How mutations reshape a minibinder against ATP synthase subunit delta

The target is ATP synthase subunit delta from a member of the Sporolactobacillaceae, and the sequence used here may be only one domain of the protein. In bacteria, this subunit belongs to the stalk that holds the catalytic head of ATP synthase in place.

Target sequence: MSEAVAKRYAQALFEIAKEHGQVDSYEAQLKMVKETIAASKELRQVLNHPQIDKKDKKALIEKLFHSDTSTEMLNLLYVLVDRSRENIIPYLYLDFVDFANDDRGIVDMIVTTATPMDEEEQRKFTEELAAKLQKKLRLTIKVDKDIIGGMIVKVGNRVFDSSIAGKLQRFKRELNTGR

The site lies mainly on two helical stretches of the target. The first runs from R8 to E19 and offers a positive charge at R8, a greasy strip at A12, L13 and I16, and negative charges at E15 and E19. The second runs from E72 to R85, where L76 and V79 are greasy, D82 is negative, and R83 and R85 are positive. A good partner therefore has to match oily patches and charges of both signs.

The binder is a minibinder of 77 residues, and two of its helices face this site.

Starting binder sequence: MTLQEILNAKMAKVAVAYDAAEVEVLKIGIRYGVPPPKLKKLWHKAADFIDENEGKPVTEDMIEELKSYAEQLEALL

Folding the sequences together gives this model.
């Protein structure tokens, strides 16, 4: 599966959304589609099943999404079925969000820490980082004790890993080097 | 400016032009769907061209071919 293909579809959808002045609406629709598919193992099994007719897959998509999506969103889903590329929808959503955020001047960040951050720590971190980046931030904080300490920051597809778990893993790789 | 720098700049422009042509073909499928048989066949032929050339070095002939598909598709709308 090529991520480049997902990016082209996302760019096409974003340009249409911008022409219509409906970027926020299309983002919400694509998020809802992605989440509906992720929540149902049965739906994923149908969409990925090679023996199920594309006509029947499209009929299911219409029943599920017609009332909550634009014509263009439905057409995109039909095209993905016709091209057997239903599996790119999560990547498509991420790439669409990247285009939309770039247009808005916003940076989305996911920060994973070993222990919870209180509200003051979050605010201070957000303010310092926004000032350095000269951008508006939308911050999501997650806790994962398995990183042991430090933090992992995800910005789009880039990951900045300063966790203790990550440092130990990199050190183990260095020990595989000969003399 | 060196020859390599001139060539690199040209290659960047060619890649941007090709990507833009791909996006225009995909926008047609998203805007209008693929319901009429003639439009459906031509659009999938254009999409096959995009898929067959994924990862290959971009040439001016590839850009012209893709633009030709977009023009033909628009003529059927």
């Amino acid at each position: 599966m090529s991520e480049a293909v997902a990016k082209r579809y996302a760019q096409a959808l974003f340009e249409i959304a911008k022409e219509h002045g409906q970027v926020d609406s299309y983002e919400a629709q694509l998020k809802m589609v992605k989440e509906t598919i992720a929540a149902s193992k049965e739906l994923r099994q149908v969409l990925n099943h090679p023996q199920i007719d594309k006509k029947d897959k499209k009929a299911l998509i219409e029943k599920l999404f017609h009332s909550d999506t634009s014509t263009e969103m439905l057409n995109l889903l039909y095209v993905l079925v016709d091209r057997s590329r239903e599996n790119i929808i999560p990547y498509l959503y991420l790439d669409f969000v990247d285009f939309a955020n770039d247009d808005r001047g916003i940076v989305d960040m996911i920060v994973t820490t070993a222990t919870p951050m209180d509200e003051e720590e979050q605010r201070k971190f957000t303010e310092e980082l926004a000032a350095k980046l000269q951008k508006k931030l939308r911050l999501t904080i997650k806790v994962d004790k398995d990183i042991i300490g430090g933090m992992i920051v995800k910005v789009g597809n880039r990951v900045f890993d300063s966790s203790i778990a990550g440092k130990l893993q990199r050190f183990k790789r260095e020990l595989n080097t000969g003399r | 400016m060196t020859l390599q720098e001139i060539l690199n700049a040209k290659m960047a422009k060619v890649a941007v032009a090709y990507d833009a042509a791909e996006v225009e073909v995909l926008k047609i499928g998203i805007r209008y769907g693929v319901p009429p048989p003639k439009l459906k066949k031509l659009w999938h032929k254009a999409a096959d061209f995009i898929d067959e050339n994924e990862g290959k070095p971009v040439t001016e002939d590839m850009i012209e071919e893709l633009k030709s598909y977009a023009e033909q598709l628009e003529a059927l709308l």

In the starting design, helix 1 of the binder uses D19 and E22 near target R8, L26 and I30 against the greasy strip, and K27 and R31 toward the target's acids. Helix 2 places W43 and H44 by V79, D82 and R83, with D48 and D51 pairing with the target's arginines. Both the structures and the effects described here come from a structural model; they are likely, but no experiment has verified them. Each trial is compared with the incumbent, the best-predicted design at that point.

Trial 1 is K27R, in the middle of the binder's helix 1. The mutation is predicted to be harmless, with no clear gain, so the incumbent keeps K27. The lysine lies against target A12, E15 and I16 and forms salt bridges with E15 and E19. The arginine keeps the E15 salt bridge and the contact with I16 but loses the pairing with E19. The likely reason for the small effect is that both side chains are long and positive, which suits an acidic patch.

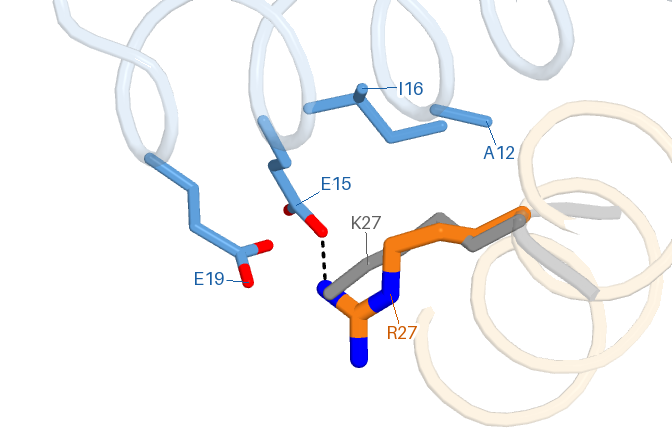
K27R on binder helix 1, with the old side chain in gray, the new one in orange and target residues A12, E15, I16 and E19 in blue. Only one of the repeated predictions is pictured each time, with dashes for its possible hydrogen bonds; a bond that most other predictions lack is treated as absent in the text.

Trial 2 is H44D, on the binder's helix 2. It is predicted to be neutral, and the incumbent stays. H44 rests on target D82 and hydrogen-bonds to R83, whereas D44 keeps only a slight contact with R83. A negative side chain could be expected to suit R83 but not the neighboring D82, and such a mixed setting may explain why nothing is gained overall.

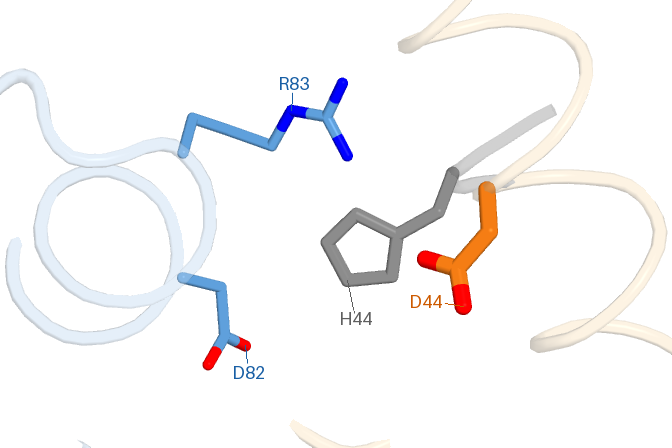
H44D on binder helix 2, with target residues D82 and R83.

Trial 3 is L26D, on the face of helix 1 that meets the target. Binding is predicted to be impaired, so L26 remains. The leucine sits against target R8 and Y9. The aspartate still touches both and even adds a salt bridge with R8, yet the design fares worse. The probable cost is the loss of a greasy side chain: one new charge pair does not seem to repay it.

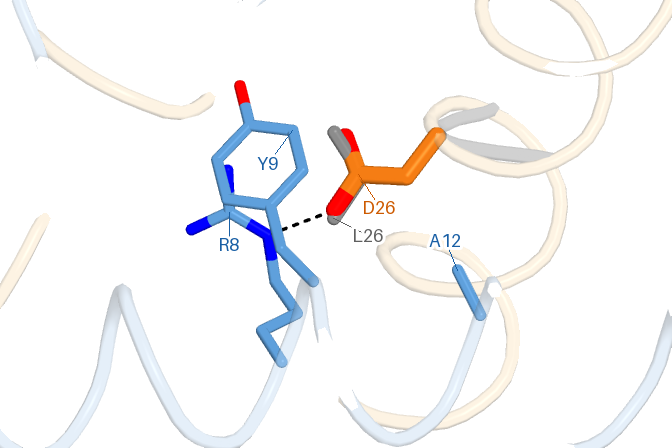
L26D on binder helix 1, with target residues R8, Y9 and A12.

Trial 4 is D19E, nearer the start of helix 1. This mutation is predicted to improve binding, and the incumbent now carries E19. Before and after, the side chain touches target R8 and forms a salt bridge with it, so the kind of contact does not change. Glutamate has the same charge as aspartate but is one carbon longer, and that extra reach may suit R8 better. The contacts alone do not prove it.

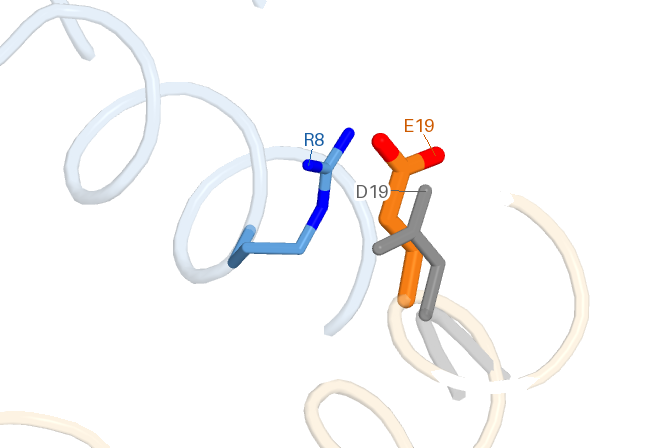
D19E on binder helix 1, with target residue R8.

Trial 5 is P37K, at the beginning of the binder's helix 2. It is predicted to be harmful, and P37 stays in the incumbent. Neither the proline nor the lysine has a steady contact with the target, so the interface does not explain the result. An effect on the binder's own fold is possible, but nothing here shows one.

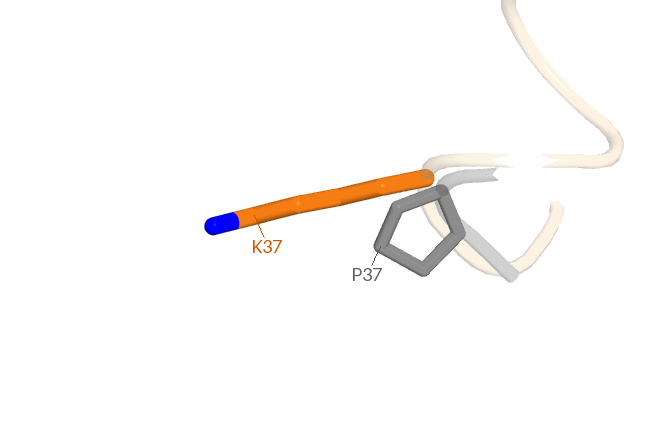
P37K on binder helix 2, where no target residue is close enough to be drawn.

Trial 6 is H44F, returning to the helix 2 position that faces D82 and R83. On its own, the mutation is predicted to make little difference, and H44 is retained. The histidine touches target D82 and hydrogen-bonds to R83; the phenylalanine still touches D82 but cannot make that hydrogen bond. Its larger greasy surface may roughly offset the lost polar contact.

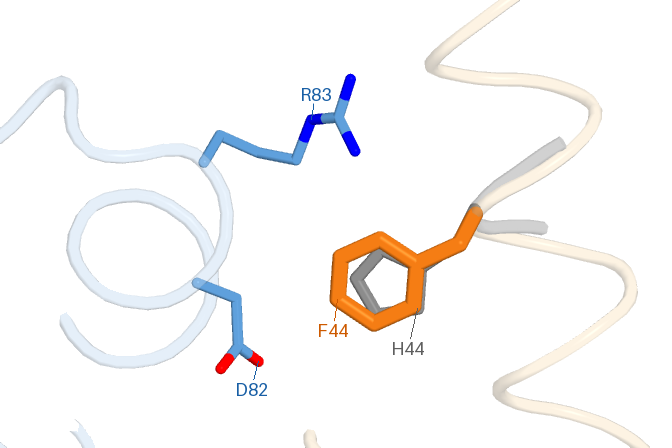
H44F on binder helix 2, with target residues D82 and R83.

Trial 7 is E54A, in a loop after helix 2. The change is predicted to be harmless, and the incumbent keeps E54. The glutamate hydrogen-bonds to target S2, touches V5 and forms a salt bridge with R85. The alanine gives up both polar contacts and lies against A4 and V5 instead. Evidently the model does not depend heavily on the glutamate's charge here, perhaps because the small, greasy alanine sits comfortably beside similar residues.

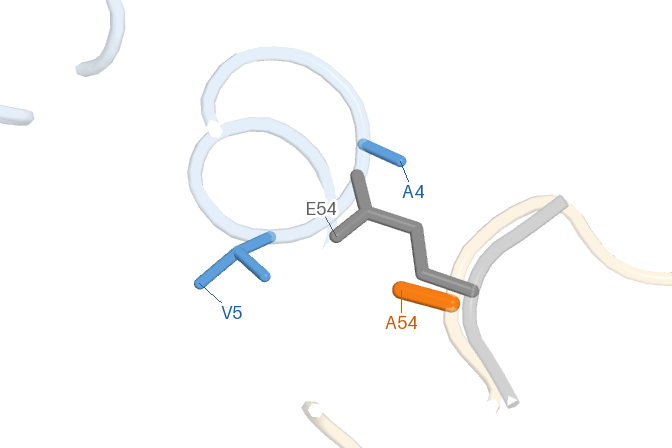
E54A in the binder's loop, with the old binder laid onto the new pose and target residues A4 and V5 shown.

Trial 8 is E19I, at the helix 1 position changed in trial 4. It is predicted to perform about as well as the incumbent, which keeps E19. Isoleucine still touches target R8 but cannot form the salt bridge. That weakens any claim that the charge at 19 is essential: contact with the carbon-rich part of the arginine's side chain may be enough.

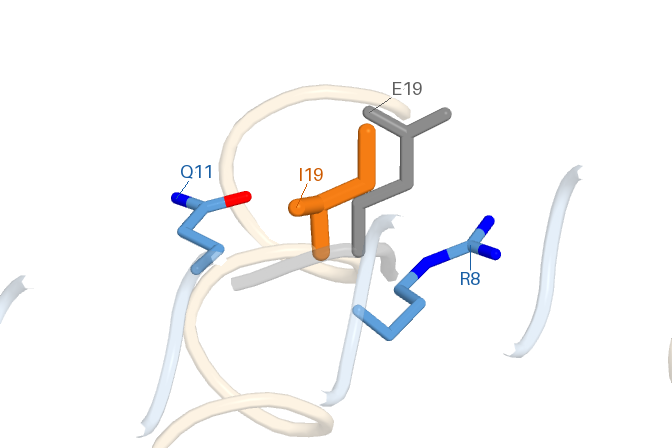
E19I on binder helix 1, with target residues R8 and Q11.

Trial 9 combines P35I + H44F + E54D: one mutation in the loop before helix 2, one on helix 2 and one in the later loop. Together they are predicted to improve binding by a large margin, and all three enter the incumbent. Residue 35 has no steady target contact in either form. F44 now touches both D82 and R83 on the target, while D54 leaves its earlier partners and contacts M1. Elsewhere, V23 reaches R8, L26 reaches A12 and K40 forms a salt bridge with D82, although R31 loses its backbone hydrogen bond to N75 and A47 loses its contacts with R83. The broader greasy contact and the new charge pair may both help. H44F alone was neutral in trial 6, and the other two were not tested singly, so the gain belongs to the set.

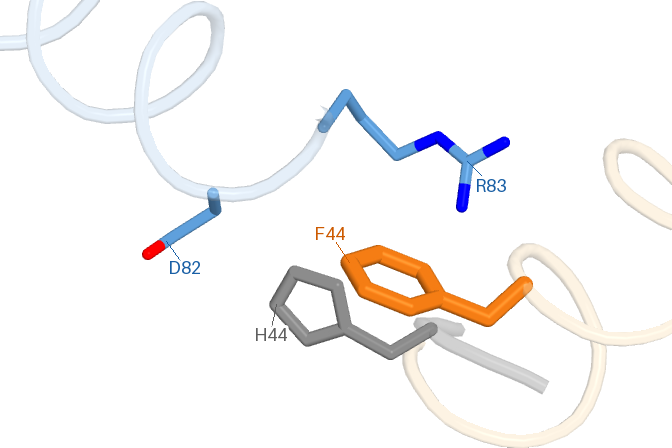
H44F from the trial 9 combination, with the old binder laid onto the new pose and target residues D82 and R83 shown.

Trial 10 combines E22W + G29L + F44K, two mutations on helix 1 and one on helix 2. The set is predicted to be strongly harmful, so none is carried forward. E22 touches target R8 and forms a salt bridge with it; W22 keeps only the touch. L29 gains contact with V79, where G29 had little. K44, however, loses steady contact with the target, and K40 loses its salt bridge with D82. A lysine beside the positive R83 is a plausible problem, but the trial cannot divide the blame.

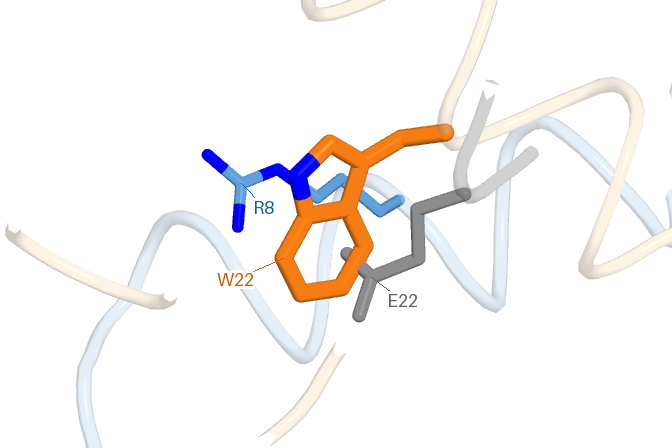
E22W from the trial 10 combination, with target residue R8.

Trial 11 combines E22Y + V23R + F44D, again on both helices. Binding is predicted to be impaired, and the incumbent is unchanged. Y22 touches target R8 without the glutamate's salt bridge. R23 gives up V23's contact with R8 but hydrogen-bonds to Q11 and pairs with E15, and D44 forms a salt bridge with R83. Meanwhile L26 loses R8, K27 loses E15 and K40 loses D82. The new polar contacts apparently do not make up for those lost, though no single mutation can be held responsible.

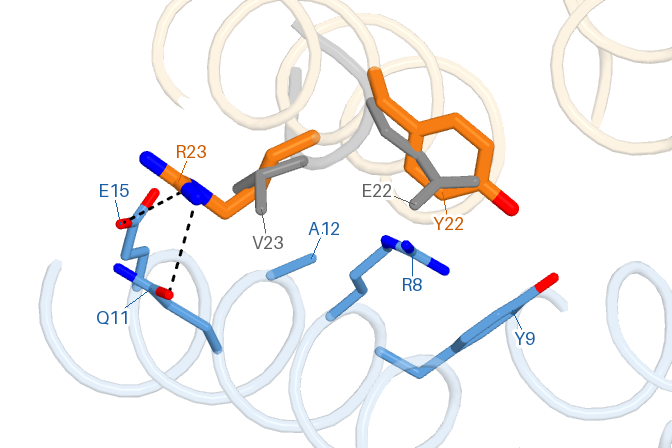
V23R and E22Y from the trial 11 combination, with target residues R8, Y9, Q11, A12 and E15.

Trial 12 combines I30L + D48V + D51Q, one mutation on helix 1 and two on helix 2. The combination is predicted to be harmful, and the incumbent stands. L30 keeps most of I30's greasy contacts and its backbone hydrogen bond to target N75, losing only E72. The larger change is on helix 2: D48 had a salt bridge with R83, and D51 had salt bridges with R83 and R85. V48 has no steady contact, and Q51 touches M1 instead. Removing two negative charges opposite two arginines is a likely cost, although the three mutations were not separated.

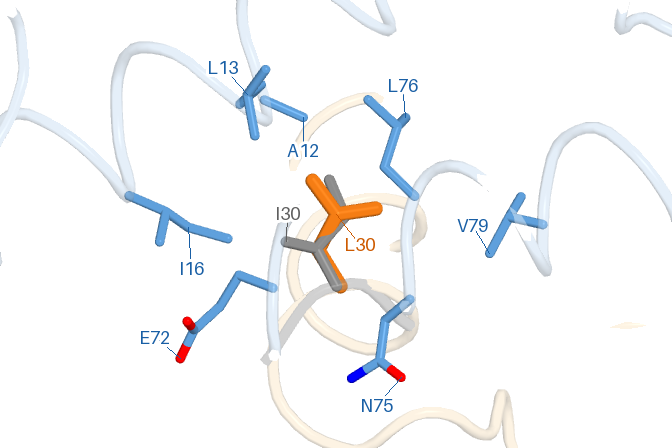
I30L from the trial 12 combination, with target residues A12, L13, I16, E72, N75, L76 and V79.

Trial 13 combines E19Y + E22D + K27E, all on helix 1. Together they are predicted to impair binding severely, and the incumbent keeps all three original residues. The model does not place this variant reliably enough for its new contacts to be read. In the incumbent, E19 and E22 pair with target R8, while K27 pairs with E15 and E19. Putting a glutamate at 27 would be expected to set negative against negative, but the other two mutations may also contribute.

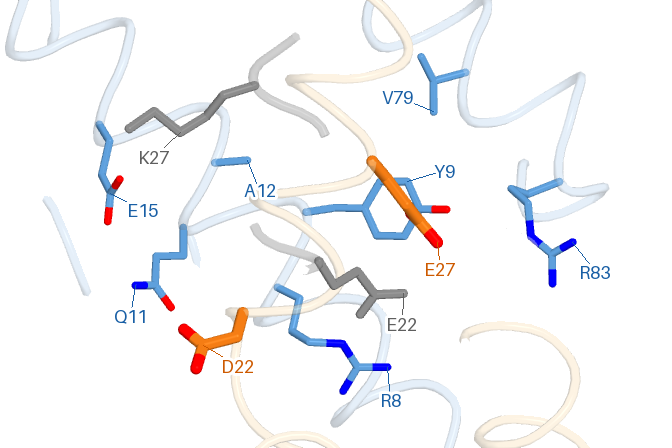
K27E and E22D from the trial 13 combination, with the variant laid onto the earlier design's pose and target residues R8, Y9, Q11, A12, E15, V79 and R83 shown.

Trial 14 combines K27N + K40Q + D54E, spread over both helices and the later loop. The set is predicted to be harmful, so the incumbent remains. N27 touches only target I16, without the lysine's salt bridges to E15 and E19. Q40 has no steady contact, where K40 paired with D82. E54's side chain hydrogen-bonds to the backbone of M1, which D54 merely touches. Losing two positive charges that face acids may outweigh that gain, but the effects remain combined.

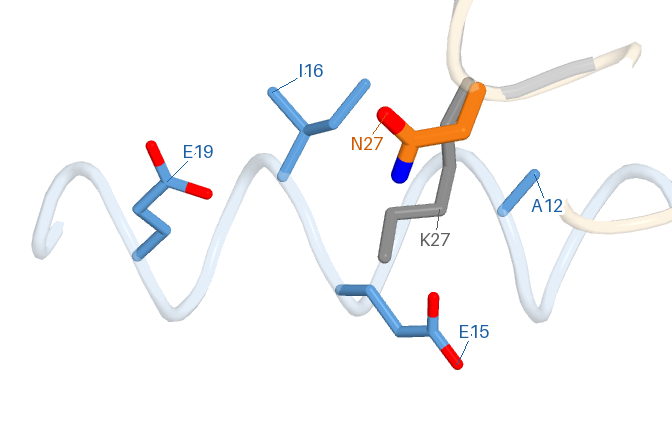
K27N from the trial 14 combination, with target residues A12, E15, I16 and E19.

Trial 15 is A21V, on helix 1. It is predicted to be harmless, and the incumbent keeps A21. Neither side chain has a steady contact with the target, which fits the lack of effect. The swap is also modest, from one small greasy residue to a slightly larger one.

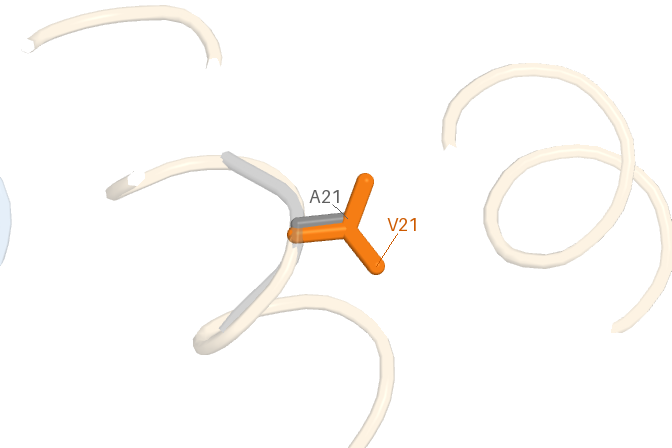
A21V on binder helix 1, where no target residue is close enough to be drawn.

Trial 16 is K40R, on helix 2. The result is predicted to be neutral, and the incumbent keeps K40. Both side chains form a salt bridge with target D82. Since lysine and arginine are both long and positively charged, this position probably accepts either one.

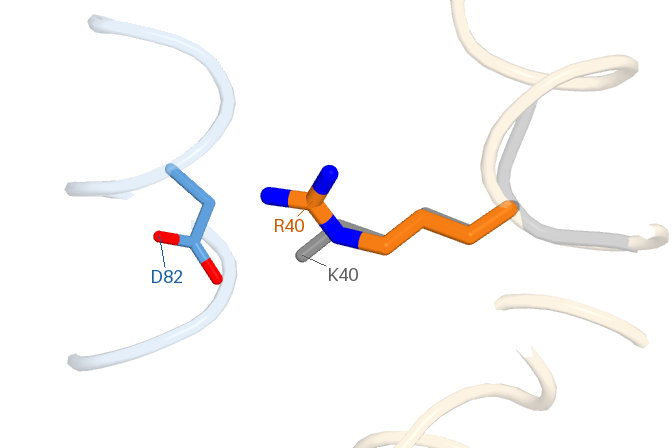
K40R on binder helix 2, with target residue D82.

The overall best design is therefore the incumbent from trial 9. It carries D19E + P35I + H44F + E54D, and its binding is predicted to be far better than that of the starting design.

Final binder sequence: MTLQEILNAKMAKVAVAYEAAEVEVLKIGIRYGVIPPKLKKLWFKAADFIDENDGKPVTEDMIEELKSYAEQLEALL

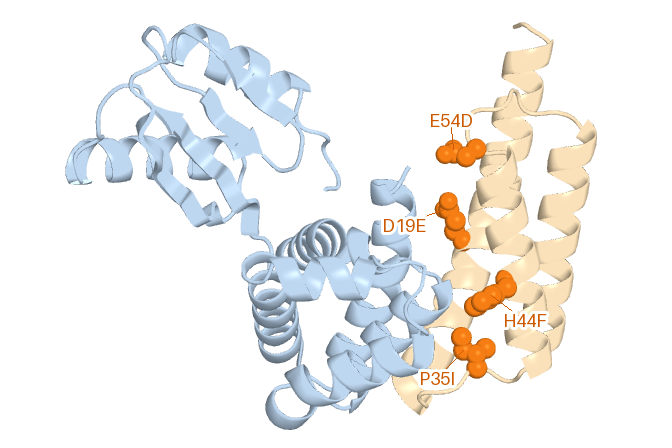
The whole final complex, with the target in pale blue, the binder in pale orange and the side chains that differ from the start as orange spheres.

What does this target want from a binder? On helix 1, the predictions favor a greasy residue at 26, beside target R8, Y9 and A12; the single mutation to aspartate was harmful. I30 fills the greasy strip between the two target helices, though its replacement was tried only in company. Position 27 suits a long positive side chain facing E15 and E19: arginine was harmless, while asparagine and glutamate appeared only in harmful sets. At 19, glutamate was better than aspartate, but isoleucine matched it, so reach toward R8 may matter more than charge. Keeping E22 near R8 is the cautious choice, since tryptophan, tyrosine and aspartate all occurred in losing combinations.

On helix 2, position 40 suits a positive residue opposite D82, and W43 supplies aromatic contact with V79 and R83, though it was never varied. Phenylalanine at 44 belongs to the best set, but alone it only equaled histidine. Lysine there came in a strongly harmful set, while aspartate was neutral alone and part of a harmful set later. The acids at 48 and 51 match R83 and R85, and losing both coincided with weaker predicted binding. Position 54 looks tolerant, with alanine harmless and aspartate part of the best set.

The predictions advise against placing charge where L26 sits, and they give reason for caution about negative charge near E15 and E19 or positive charge near R83. They also favor leaving P37 alone, even though its contacts do not explain why.